A protein surface that mixes opposite charges with exposed hydrocarbon poses an awkward problem, because a binder cannot cover the nonpolar parts without taking water from charged groups nearby. The site on this bacterial four helix bundle protein was such a surface, largely helical, with lysine, arginine and carboxylates among its hydrophobic side chains.

Target sequence: MIKTNSQLSTVHSQLNKGPLWTKSFAFALRVVKLAKYLQEEKREFVLSKQVLRSGTAIGALVREAEHAQSKADFISKMSIALKEANETDYWLDLLHQSGYLTQESYHSIHPDMQELLKLLVAIVKTSRESLHAK

Starting antibody Fv: VH: EVQLVQSGAEVKKPGESLKISCKGSGYNFATYWVGWVRQMPGKGLEWMGMILPVAGTTRYSPSFQGQVTISADKSITTAYLQWSSLKASDTAMYYCARLLDDFGQIGFDPWGQGTLVTVSS VL: DIVMTQTPLSSPVTLGQPASISCRSSQSLQTSTGNNRLSWLQQRPGQPPRLLIYKASTRFSGVPDRFSGSGAGTDFTLKISRVEAEDVGVYYCMQSYQRPYTFGGGTKVEIK

Co-folded model of the target and the binder:
């Protein structure tokens, strides 16, 4: 039993695990697989880069916001993450409507996108209310 | 090598609970769907549902929705199928299998060795 | 639900002779880009299923070239060009076009 690496990994995982952190990273991993599929199987290299960039940016911004300098900075980073999530939703819809994603593939990932959007909307709204409550 | 190793055979009585396991190795377990497939004695294959461990997202066949629970623990690379109250009609072989590409829908590979569940009075 | 119908139910074959298995779906499995979401599985006696063919005609890694798949839309065929003793078992088609994923009823290949 290797305790040293497991203990450190467990502490970091527990301290950094919240729904947004966890789900945004899981979504990024799915988007990486989506981009690989589009590139390797569909030989699509333009839209695949767009969805890859926007879809992975969400989690990156969530991690930046963990170390935000102020509540205003936090809201700014979360607002940008929300913009990236909306952009990603657009790319997924476009890929579906243009025939690069089947209905089954789109319905596989779209709920994950919607869940992230819901979380981000709620967080931005709550944080703005808290900031303006004086 | 990519493997799915299932828990051993179970003999149960109606009304008992059961949780069987499927441990994946040799690949990034969390990022592939793990499906469960039932094969009743002498019968064909039935897709029961699947889970994407990284997100915890489950998808069930309508025939099995509410009849079983599919779950996973990414930290030990294990997926589970469980019943809260077994019926004699649950007697079957249960396979887990990895979905190769959820966007290309390539199919399931590999398959676990199977777990035989026998439910009898 | 997409219904998958396999024929024949049983295919006794002389060693070295061809076998042909048909699979018909209740609706098209073809995507707008032309791919068919149809797989073929082999289940040898006492063993779990094994992937043979995906996308109707693409042989999975490690599958002998005597296995071939064809068809599109609603009609698909698995052929074994020269049946060997190790090919005994039950063959299933499976659709992954939409959930719930569904299987054909199986075709038992056996040596006569």
């Amino acid at each position: 039993m290797i305790k040293t690496n497991s203990q450190l990994s467990t502490v970091h995982s527990q301290l950094n695990k919240g729904p947004l952190w966890t789900k945004s990273f899981a979504f990024a991993l799915r988007v990486v697989k989506l981009a690989k599929y589009l590139q390797e199987e569909k030989r699509e290299f333009v839209l695949s880069k767009q969805v890859l960039r926007s879809g992975t940016a969400i989690g990156a911004l969530v991690r930046e916001a963990e170390h935000a300098q102020s509540k205003a900075d936090f809201i700014s980073k979360m607002s940008i993450a929300l913009k990236e999530a909306n952009e990603t939703d657009y790319w997924l819809d476009l890929l579906h409507q243009s025939g690069y994603l089947t209905q089954e593939s789109y319905h596989s990932i779209h709920p994950d996108m919607q869940e992230l959007l819901k979380l981000l909307v709620a967080i931005v709204k709550t944080s703005r209310e808290s900031l303006h409550a004086k | 090598e990519v493997q799915l190793v299932q828990s051993g055979a179970e003999v149960k009585k109606p009304g008992e609970s059961l949780k069987i396991s499927c441990k994946g190795s040799g690949y990034n377990f969390a990022t592939y769907w793990v499906g469960w497939v039932r094969q009743m004695p002498g019968k064909g294959l039935e897709w029961m549902g699947m889970i994407l461990p990284v997100a915890g997202t489950t998808r069930y066949s309508p025939s099995f929705q509410g009849q079983v629970t599919i779950s996973a623990d990414k930290s030990i690379t294990t997926a589970y199928l469980q019943w809260s109250s077994l019926k004699a009609s649950d007697t079957a072989m249960y396979y887990c299998a990895r979905l190769l590409d959820d966007f290309g829908q390539i199919g399931f590979d590999p398959w676990g060795q199977g777990t035989l569940v026998t439910v009898s009075s | 639900d997409i219904v998958m119908t396999q024929t024949p139910l049983s295919s006794p074959v002389t060693l070295g002779q061809p076998a042909s298995i048909s699979c018909r779906s209740s609706q098209s499995l073809q995507t707008s880009t032309g791919n068919n979401r149809l797989s073929w599985l082999q289940q040898r006696p006492g063993q779990p299923p094994r992937l043979l063919i995906y996308k109707a005609s693409t042989r999975f890694s490690g599958v002998p070239d005597r296995f071939s798949g064809s068809g599109a839309g609603t009609d698909f065929t698995l052929k074994i060009s020269r049946v060997e003793a190790e090919d005994v078992g039950v063959y299933y088609c499976m659709q992954s076009y939409q959930r719930p994923y569904t299987f054909g009823g199986g075709t038992k290949v056996e040596i006569k």

All structures here were computed, and every verdict on binding rests on calculation, not measurement. Numbering is sequential along each chain. Binder residues carry the prefix VH or VL, and unprefixed residues belong to the target. Each mutant was compared with its parent sequence, the best design up to that point.

## Mutant 1

VH F103I + VH Q105K + VL R37L altered CDR-H3 and CDR-L1. VH Phe103 had nestled among Arg30, Lys33, Leu34, Tyr37 and Ile109, its backbone hydrogen-bonded to Ser105. VH Gln105 had rested on Glu104, while VL Arg37 grazed Tyr37 and Thr102. The mutant was far less likely to bind, by the model. No reliable pose emerged; losing the aromatic ring was a plausible cause, though it was not tested alone.

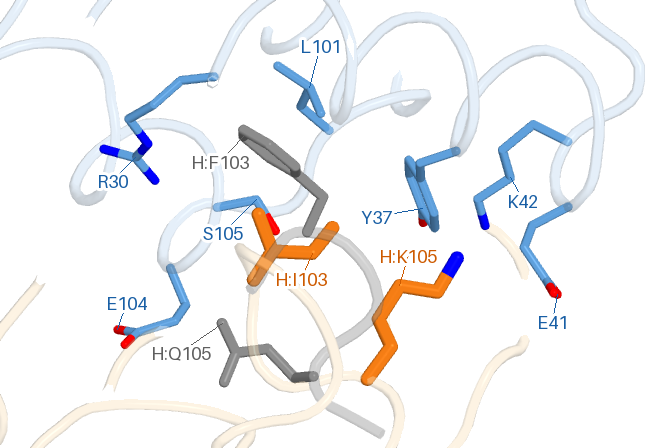
VH F103I + VH Q105K laid onto the parent pose near Arg30, Tyr37 and Glu104, with old side chains gray, new ones orange and target residues blue. Here and below, any dashes link polar atoms that lie close in one sampled model; only those that persist from model to model count as bonds in the text.

## Mutant 2

VH D101W replaced a CDR-H3 aspartate that had no steady contact with the target. It was predicted to be damaging. The binding geometry became uncertain, and no lost contact explained the result.

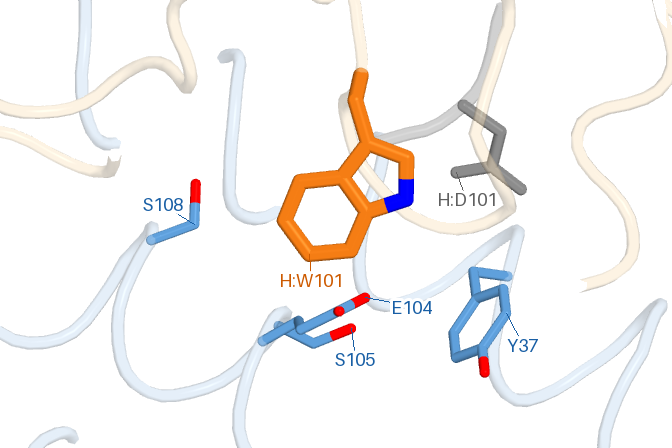
VH D101W with Tyr37, Glu104, Ser105 and Ser108.

## Mutant 3

VH L52R put a charge on CDR-H2 where leucine had lain against Arg30. The modelled interaction got weaker. No trustworthy structure resulted, but the mutation may have spoiled a close nonpolar fit while bringing two positive charges together.

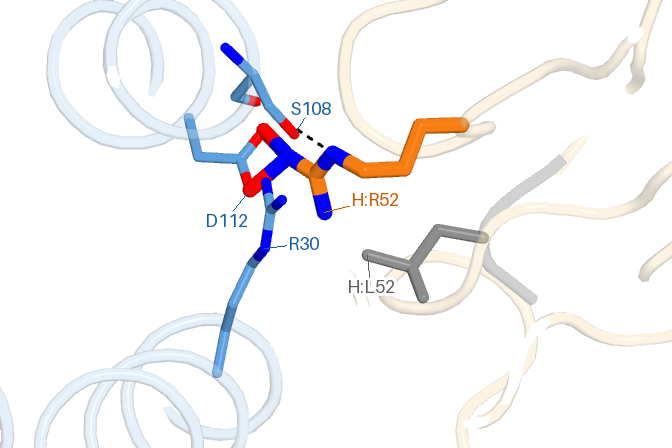
VH L52R with Arg30, Ser108 and Asp112.

## Mutant 4

VH L52I exchanged the same leucine, beside Arg30, for its isomer. This mutant was also less likely to bind, by the model, and could not be placed with confidence. Since isoleucine is similarly hydrophobic but branches nearer the backbone, shape probably mattered here.

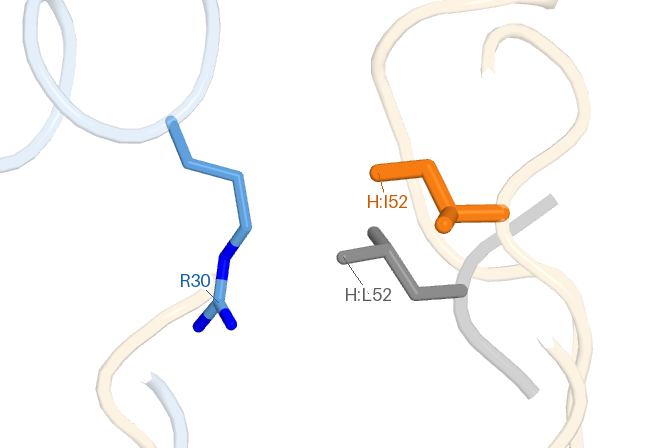
VH L52I beside Arg30.

## Mutant 5

VH G104L added a side chain where a CDR-H3 glycine had brushed Tyr37. The mutation was predicted to be severely damaging and left no dependable pose. The loop may have lacked room, or needed a backbone conformation that glycine adopts easily.

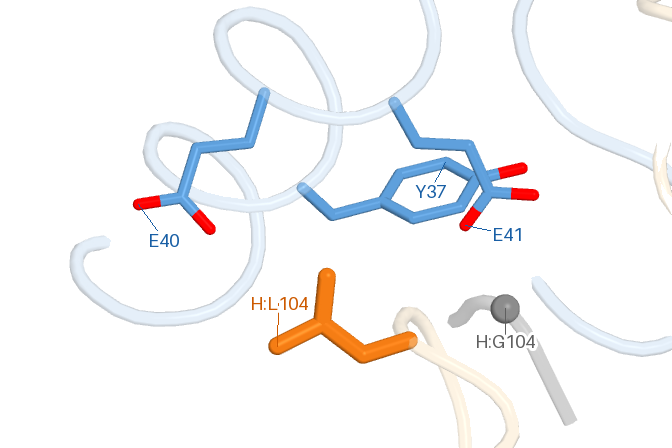
VH G104L with Tyr37, Glu40 and Glu41.

## Mutant 6

VH T31Y + VL R37H + VL Y101K spanned three loops. VH Thr31 had touched Leu29 and hydrogen-bonded through its backbone to Lys33. VL Arg37 had only skimmed Tyr37 and Thr102, as VL Tyr101 had Glu104. The modelled interaction got much weaker. Without a credible complex, the loss could not be traced to any one mutation.

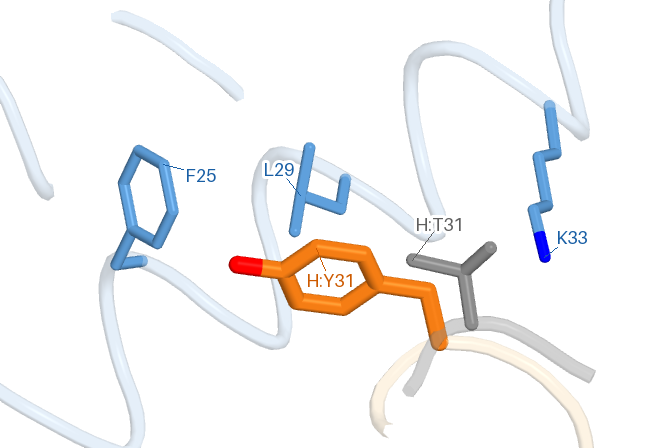
VH T31Y with Phe25, Leu29 and Lys33.

## Mutant 7

VH T31Q + VL N35D + VL R37Y revisited the threonine beside Leu29 and Lys33 and the arginine near Tyr37 and Thr102. VL Asn35 had lacked a steady partner. The modelled interface improved greatly, and this mutant became the parent sequence.

VL Asp35 formed a salt bridge with Lys42. VH Gln31 kept the backbone bond to Lys33, and VL Tyr37 made the same light contacts as the arginine. Elsewhere, VH Gln105 gained hydrogen bonds to Thr102 and Ser105, while VL Ser32 lost one to the Gly99 backbone. The new charge pair probably helped, although its share was not isolated.

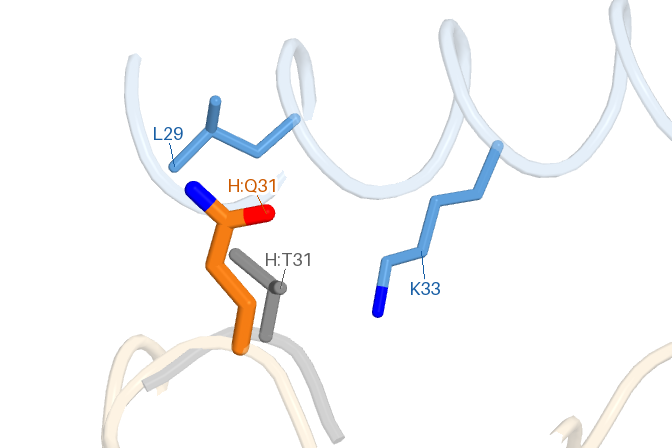
VH T31Q with Leu29 and Lys33.

## Mutant 8

VH D102Y substituted a phenol for the carboxylate that had paired with Arg30 and hydrogen-bonded to Ser108. By the model, binding became far less likely. No convincing pose remained, plausibly because tyrosine was bulkier and could not balance the charge of Arg30.

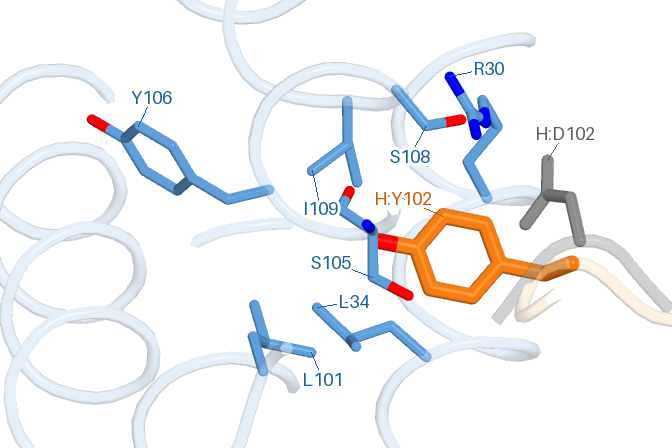
VH D102Y laid onto the parent pose near Arg30, Ser105, Ser108 and Ile109.

## Mutant 9

VL T33D changed a CDR-L1 threonine that had hydrogen-bonded to Lys42. The mutation was predicted to be advantageous and was carried forward. The contact became a salt bridge, so Lys42 now faced both VL Asp33 and VL Asp35. Its ammonium group can engage several acceptors at once, and presumably attracted a second carboxylate more than a neutral hydroxyl.

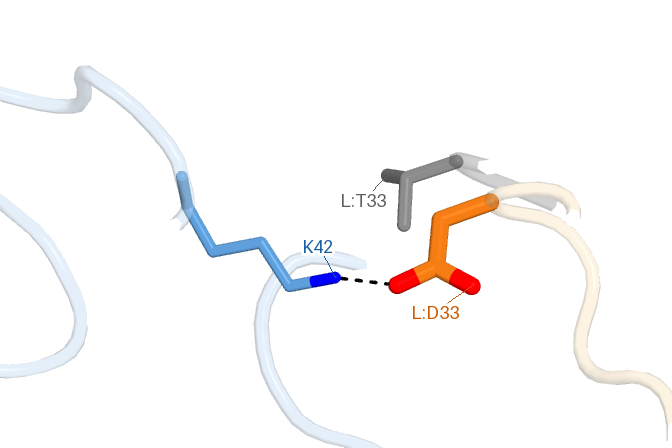
VL T33D beside Lys42.

## Mutant 10

VH Y32D + VH G56S + VL S96R involved positions with little prior contact. VH Tyr32 had grazed Lys33, VL Ser96 had just reached Glu104, and VH Gly56 had no regular partner. The modelled interaction got stronger, and all three mutations entered the parent sequence.

VH Asp32 made a salt bridge with Lys33, and VL Arg96 made one with Glu104. VH Ser56 remained unengaged, and a backbone hydrogen bond that had linked VH Phe103 to Tyr37 disappeared. Matching charges likely explained the gain, though neither pair could be credited separately.

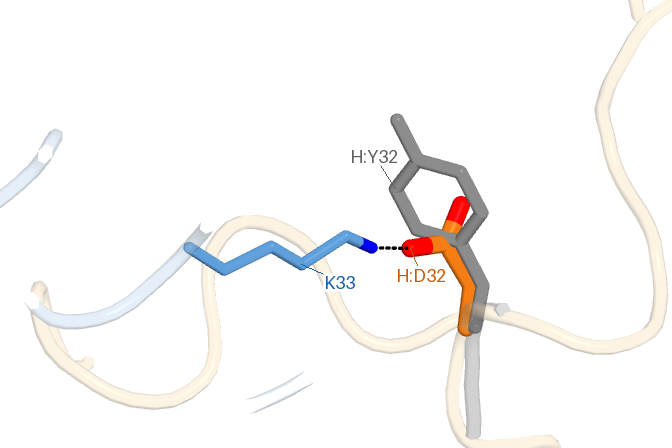
VH Y32D beside Lys33.

## Mutant 11

VL Y37R restored the starting arginine in place of a tyrosine that now leaned on Thr102. The modelled interface deteriorated. The arginine only brushed Thr102 and Glu104, and both the salt bridge from VL Lys55 to Glu41 and the hydrogen bond from VH Asp102 to Ser108 were lost. This reversal suggested that the ring contributed in its own right, perhaps by steadying the Fv against the target.

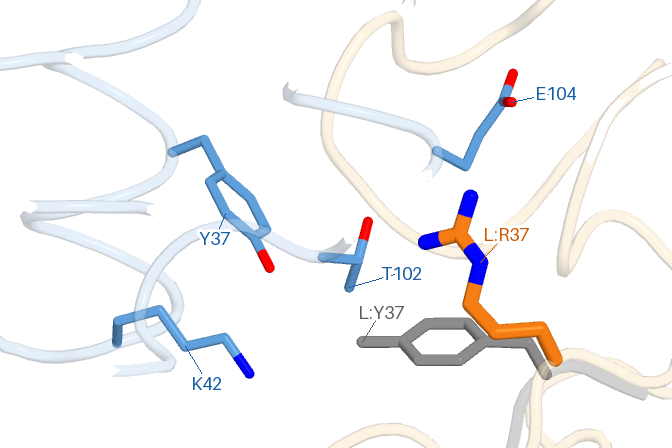
VL Y37R with the target's Tyr37, Lys42, Thr102 and Glu104.

## Mutant 12

VH T57K + VH R59Y + VL Y101W altered CDR-H2 and CDR-L3. VH Thr57 had lightly touched Asp112. VH Arg59 had paired with Asp112 and hydrogen-bonded to the Ser108 backbone, close to the like charge of Arg30. VL Tyr101 had lain against Glu104 and hydrogen-bonded to it. The combination was predicted to be damaging.

VH Lys57 took over the salt bridge to Asp112, VH Tyr59 kept the bond to Ser108, and VL Trp101 preserved the Glu104 contacts. With so much retained, the contacts did not explain the decline.

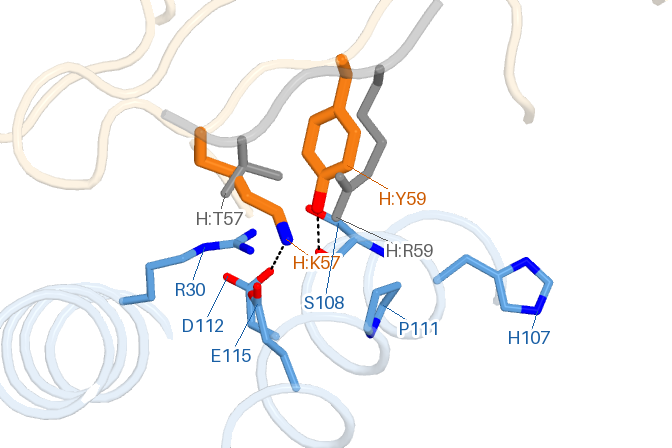
VH T57K + VH R59Y with Arg30, Ser108 and Asp112.

## Mutant 13

VH R59I + VH D102N + VH G104W replaced the arginine paired with Asp112, the aspartate paired with Arg30, and the glycine next to Tyr37. The modelled interface deteriorated sharply.

VH Ile59 made no steady contact, and VH Asn102 made only glancing ones, so both salt bridges and both hydrogen bonds to Ser108 were gone. VH Trp104 spread over Lys36, Tyr37 and Glu41, and new hydrogen bonds joined the VH Ala55 backbone to Lys23 and VH Thr57 to Asp112. These additions apparently could not offset the lost charge pairs, and the tryptophan may itself have strained the loop.

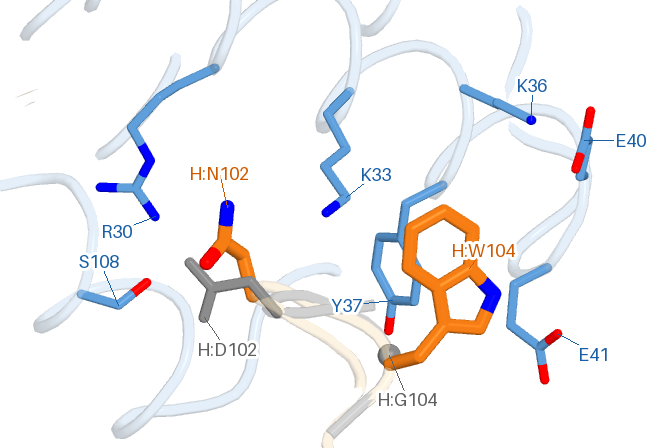
VH D102N + VH G104W with Arg30, Lys36, Tyr37, Glu41 and Ser108.

## Mutant 14

VH W33E + VL T31I + VL R99T changed both chains. VH Trp33 had skimmed Arg30 and Ser108, and VL Thr31 had rested on Thr102. VL Arg99 had held Glu104 through packing, a salt bridge and a backbone hydrogen bond, while also bonding to the His107 backbone. The mutant was far less likely to bind, by the model. Its placement was unresolved, but loss of the arginine's network was a reasonable suspect.

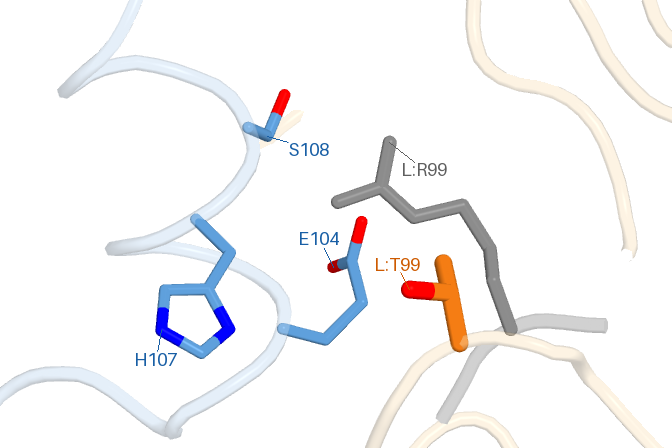
VL R99T with Glu104, His107 and Ser108.

## Mutant 15

VH W33Y + VH F103W + VL R99H exchanged the tryptophan near Arg30 and Ser108, the phenylalanine seated among Leu34, Tyr37 and Ile109, and the arginine on Glu104. The modelled interaction became much weaker.

VH Tyr33 hydrogen-bonded to Ser108, and VH Trp103 extended its packing to Arg30 and Leu101, its backbone now bonding to Tyr37 instead of Ser105. However, VL His99 scarcely reached Glu104, VH Arg59 lost its salt bridge with Asp112, and VH Asp102 lost its bond to Ser108. Broader aromatic contact seemed poor compensation for these polar losses.

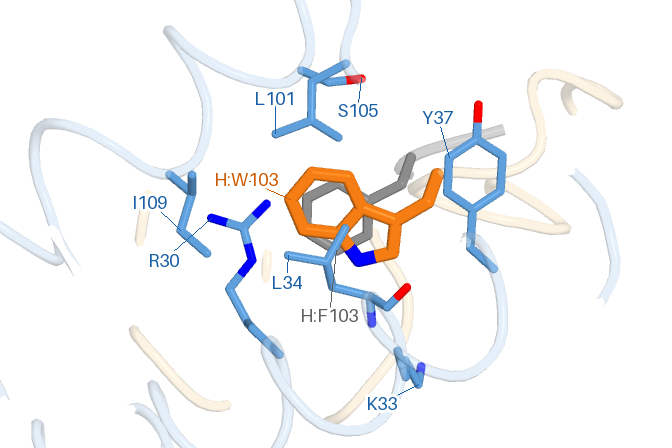
VH F103W among Arg30, Leu34, Tyr37, Leu101 and Ile109.

## Mutant 16

VH Q31F + VH W33T + VH R59Q changed the glutamine contacting Leu29 and Lys33, the tryptophan bordering Arg30 and Ser108, and the arginine bound to Asp112 and Ser108. The set was predicted to be highly damaging.

VH Phe31 reproduced the old contacts, but VH Thr33 had no steady partner and VH Gln59 merely grazed His107 and Pro111. VH Asp102 gained a salt bridge with Lys33 while losing its bond to Ser108, and backbone hydrogen bonds appeared from VH Ala55 to Lys23 and from VH Phe103 to Tyr37. Losing the Asp112 pairing, the tryptophan's bulk or both probably outweighed these gains.

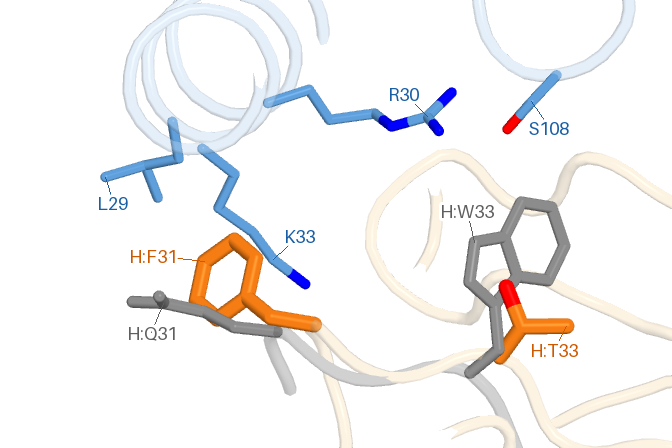
VH Q31F + VH W33T with Leu29, Arg30, Lys33 and Ser108.

## Mutant 17

VH Q105Y replaced a glutamine that had hydrogen-bonded to Thr102 and Ser105 while fitting against Thr102 and Glu104. The modelled interaction got weaker. Tyrosine kept both hydrogen bonds but not the packing, and VH Asp102 lost its bond to Ser108. The rigid ring perhaps followed this surface less closely than flexible glutamine.

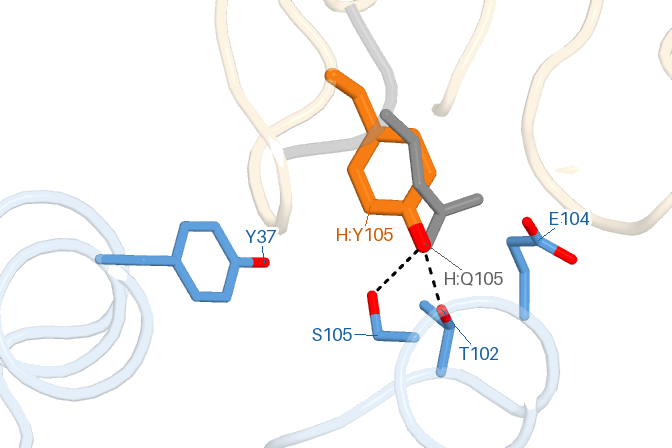
VH Q105Y with Tyr37, Thr102, Glu104 and Ser105.

## What the predictions favored

Mutant 10 ranked highest and was far more likely to bind, by the model, than the starting Fv. It carried VH T31Q + Y32D + G56S and VL T33D + N35D + R37Y + S96R.

Final sequence: VH: EVQLVQSGAEVKKPGESLKISCKGSGYNFAQDWVGWVRQMPGKGLEWMGMILPVASTTRYSPSFQGQVTISADKSITTAYLQWSSLKASDTAMYYCARLLDDFGQIGFDPWGQGTLVTVSS VL: DIVMTQTPLSSPVTLGQPASISCRSSQSLQTSDGDNYLSWLQQRPGQPPRLLIYKASTRFSGVPDRFSGSGAGTDFTLKISRVEAEDVGVYYCMQRYQRPYTFGGGTKVEIK

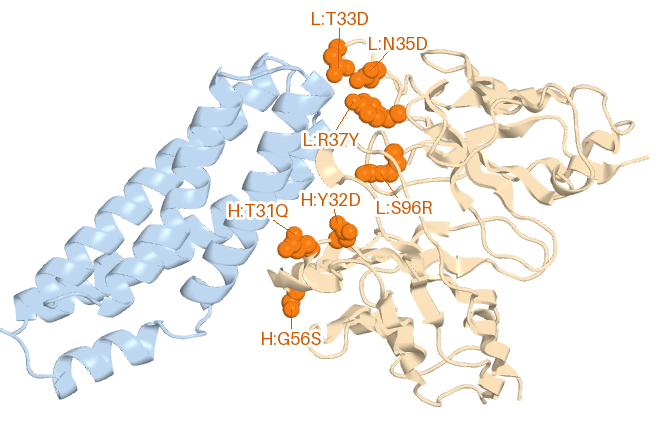
The final complex, with the target pale blue, the binder pale orange and side chains that differ from the start as orange spheres.

The predictions favored an aromatic anchor surrounded by complementary charges. VH Phe103 covered Leu34, Tyr37 and Ile109. Carboxylates met the target's basic residues: VH Asp102 at Arg30, VH Asp32 at Lys33, and VL Asp33 and VL Asp35 at Lys42. Cations met its acids: VL Arg96 and VL Arg99 at Glu104, VH Arg59 at Asp112, and VL Lys55 at Glu41. Single mutations also supported keeping VH Leu52 against Arg30, VL Tyr37 against Thr102, and the flexible amide of VH Gln105 by Thr102 and Ser105.

The predictions disfavored bulky replacements for VH Asp101, VH Asp102 and VH Gly104, and even an isomer of VH Leu52. They also disfavored combinations that removed VH Phe103, VH Arg59 or VL Arg99, including those in which larger rings added packing while salt bridges were lost.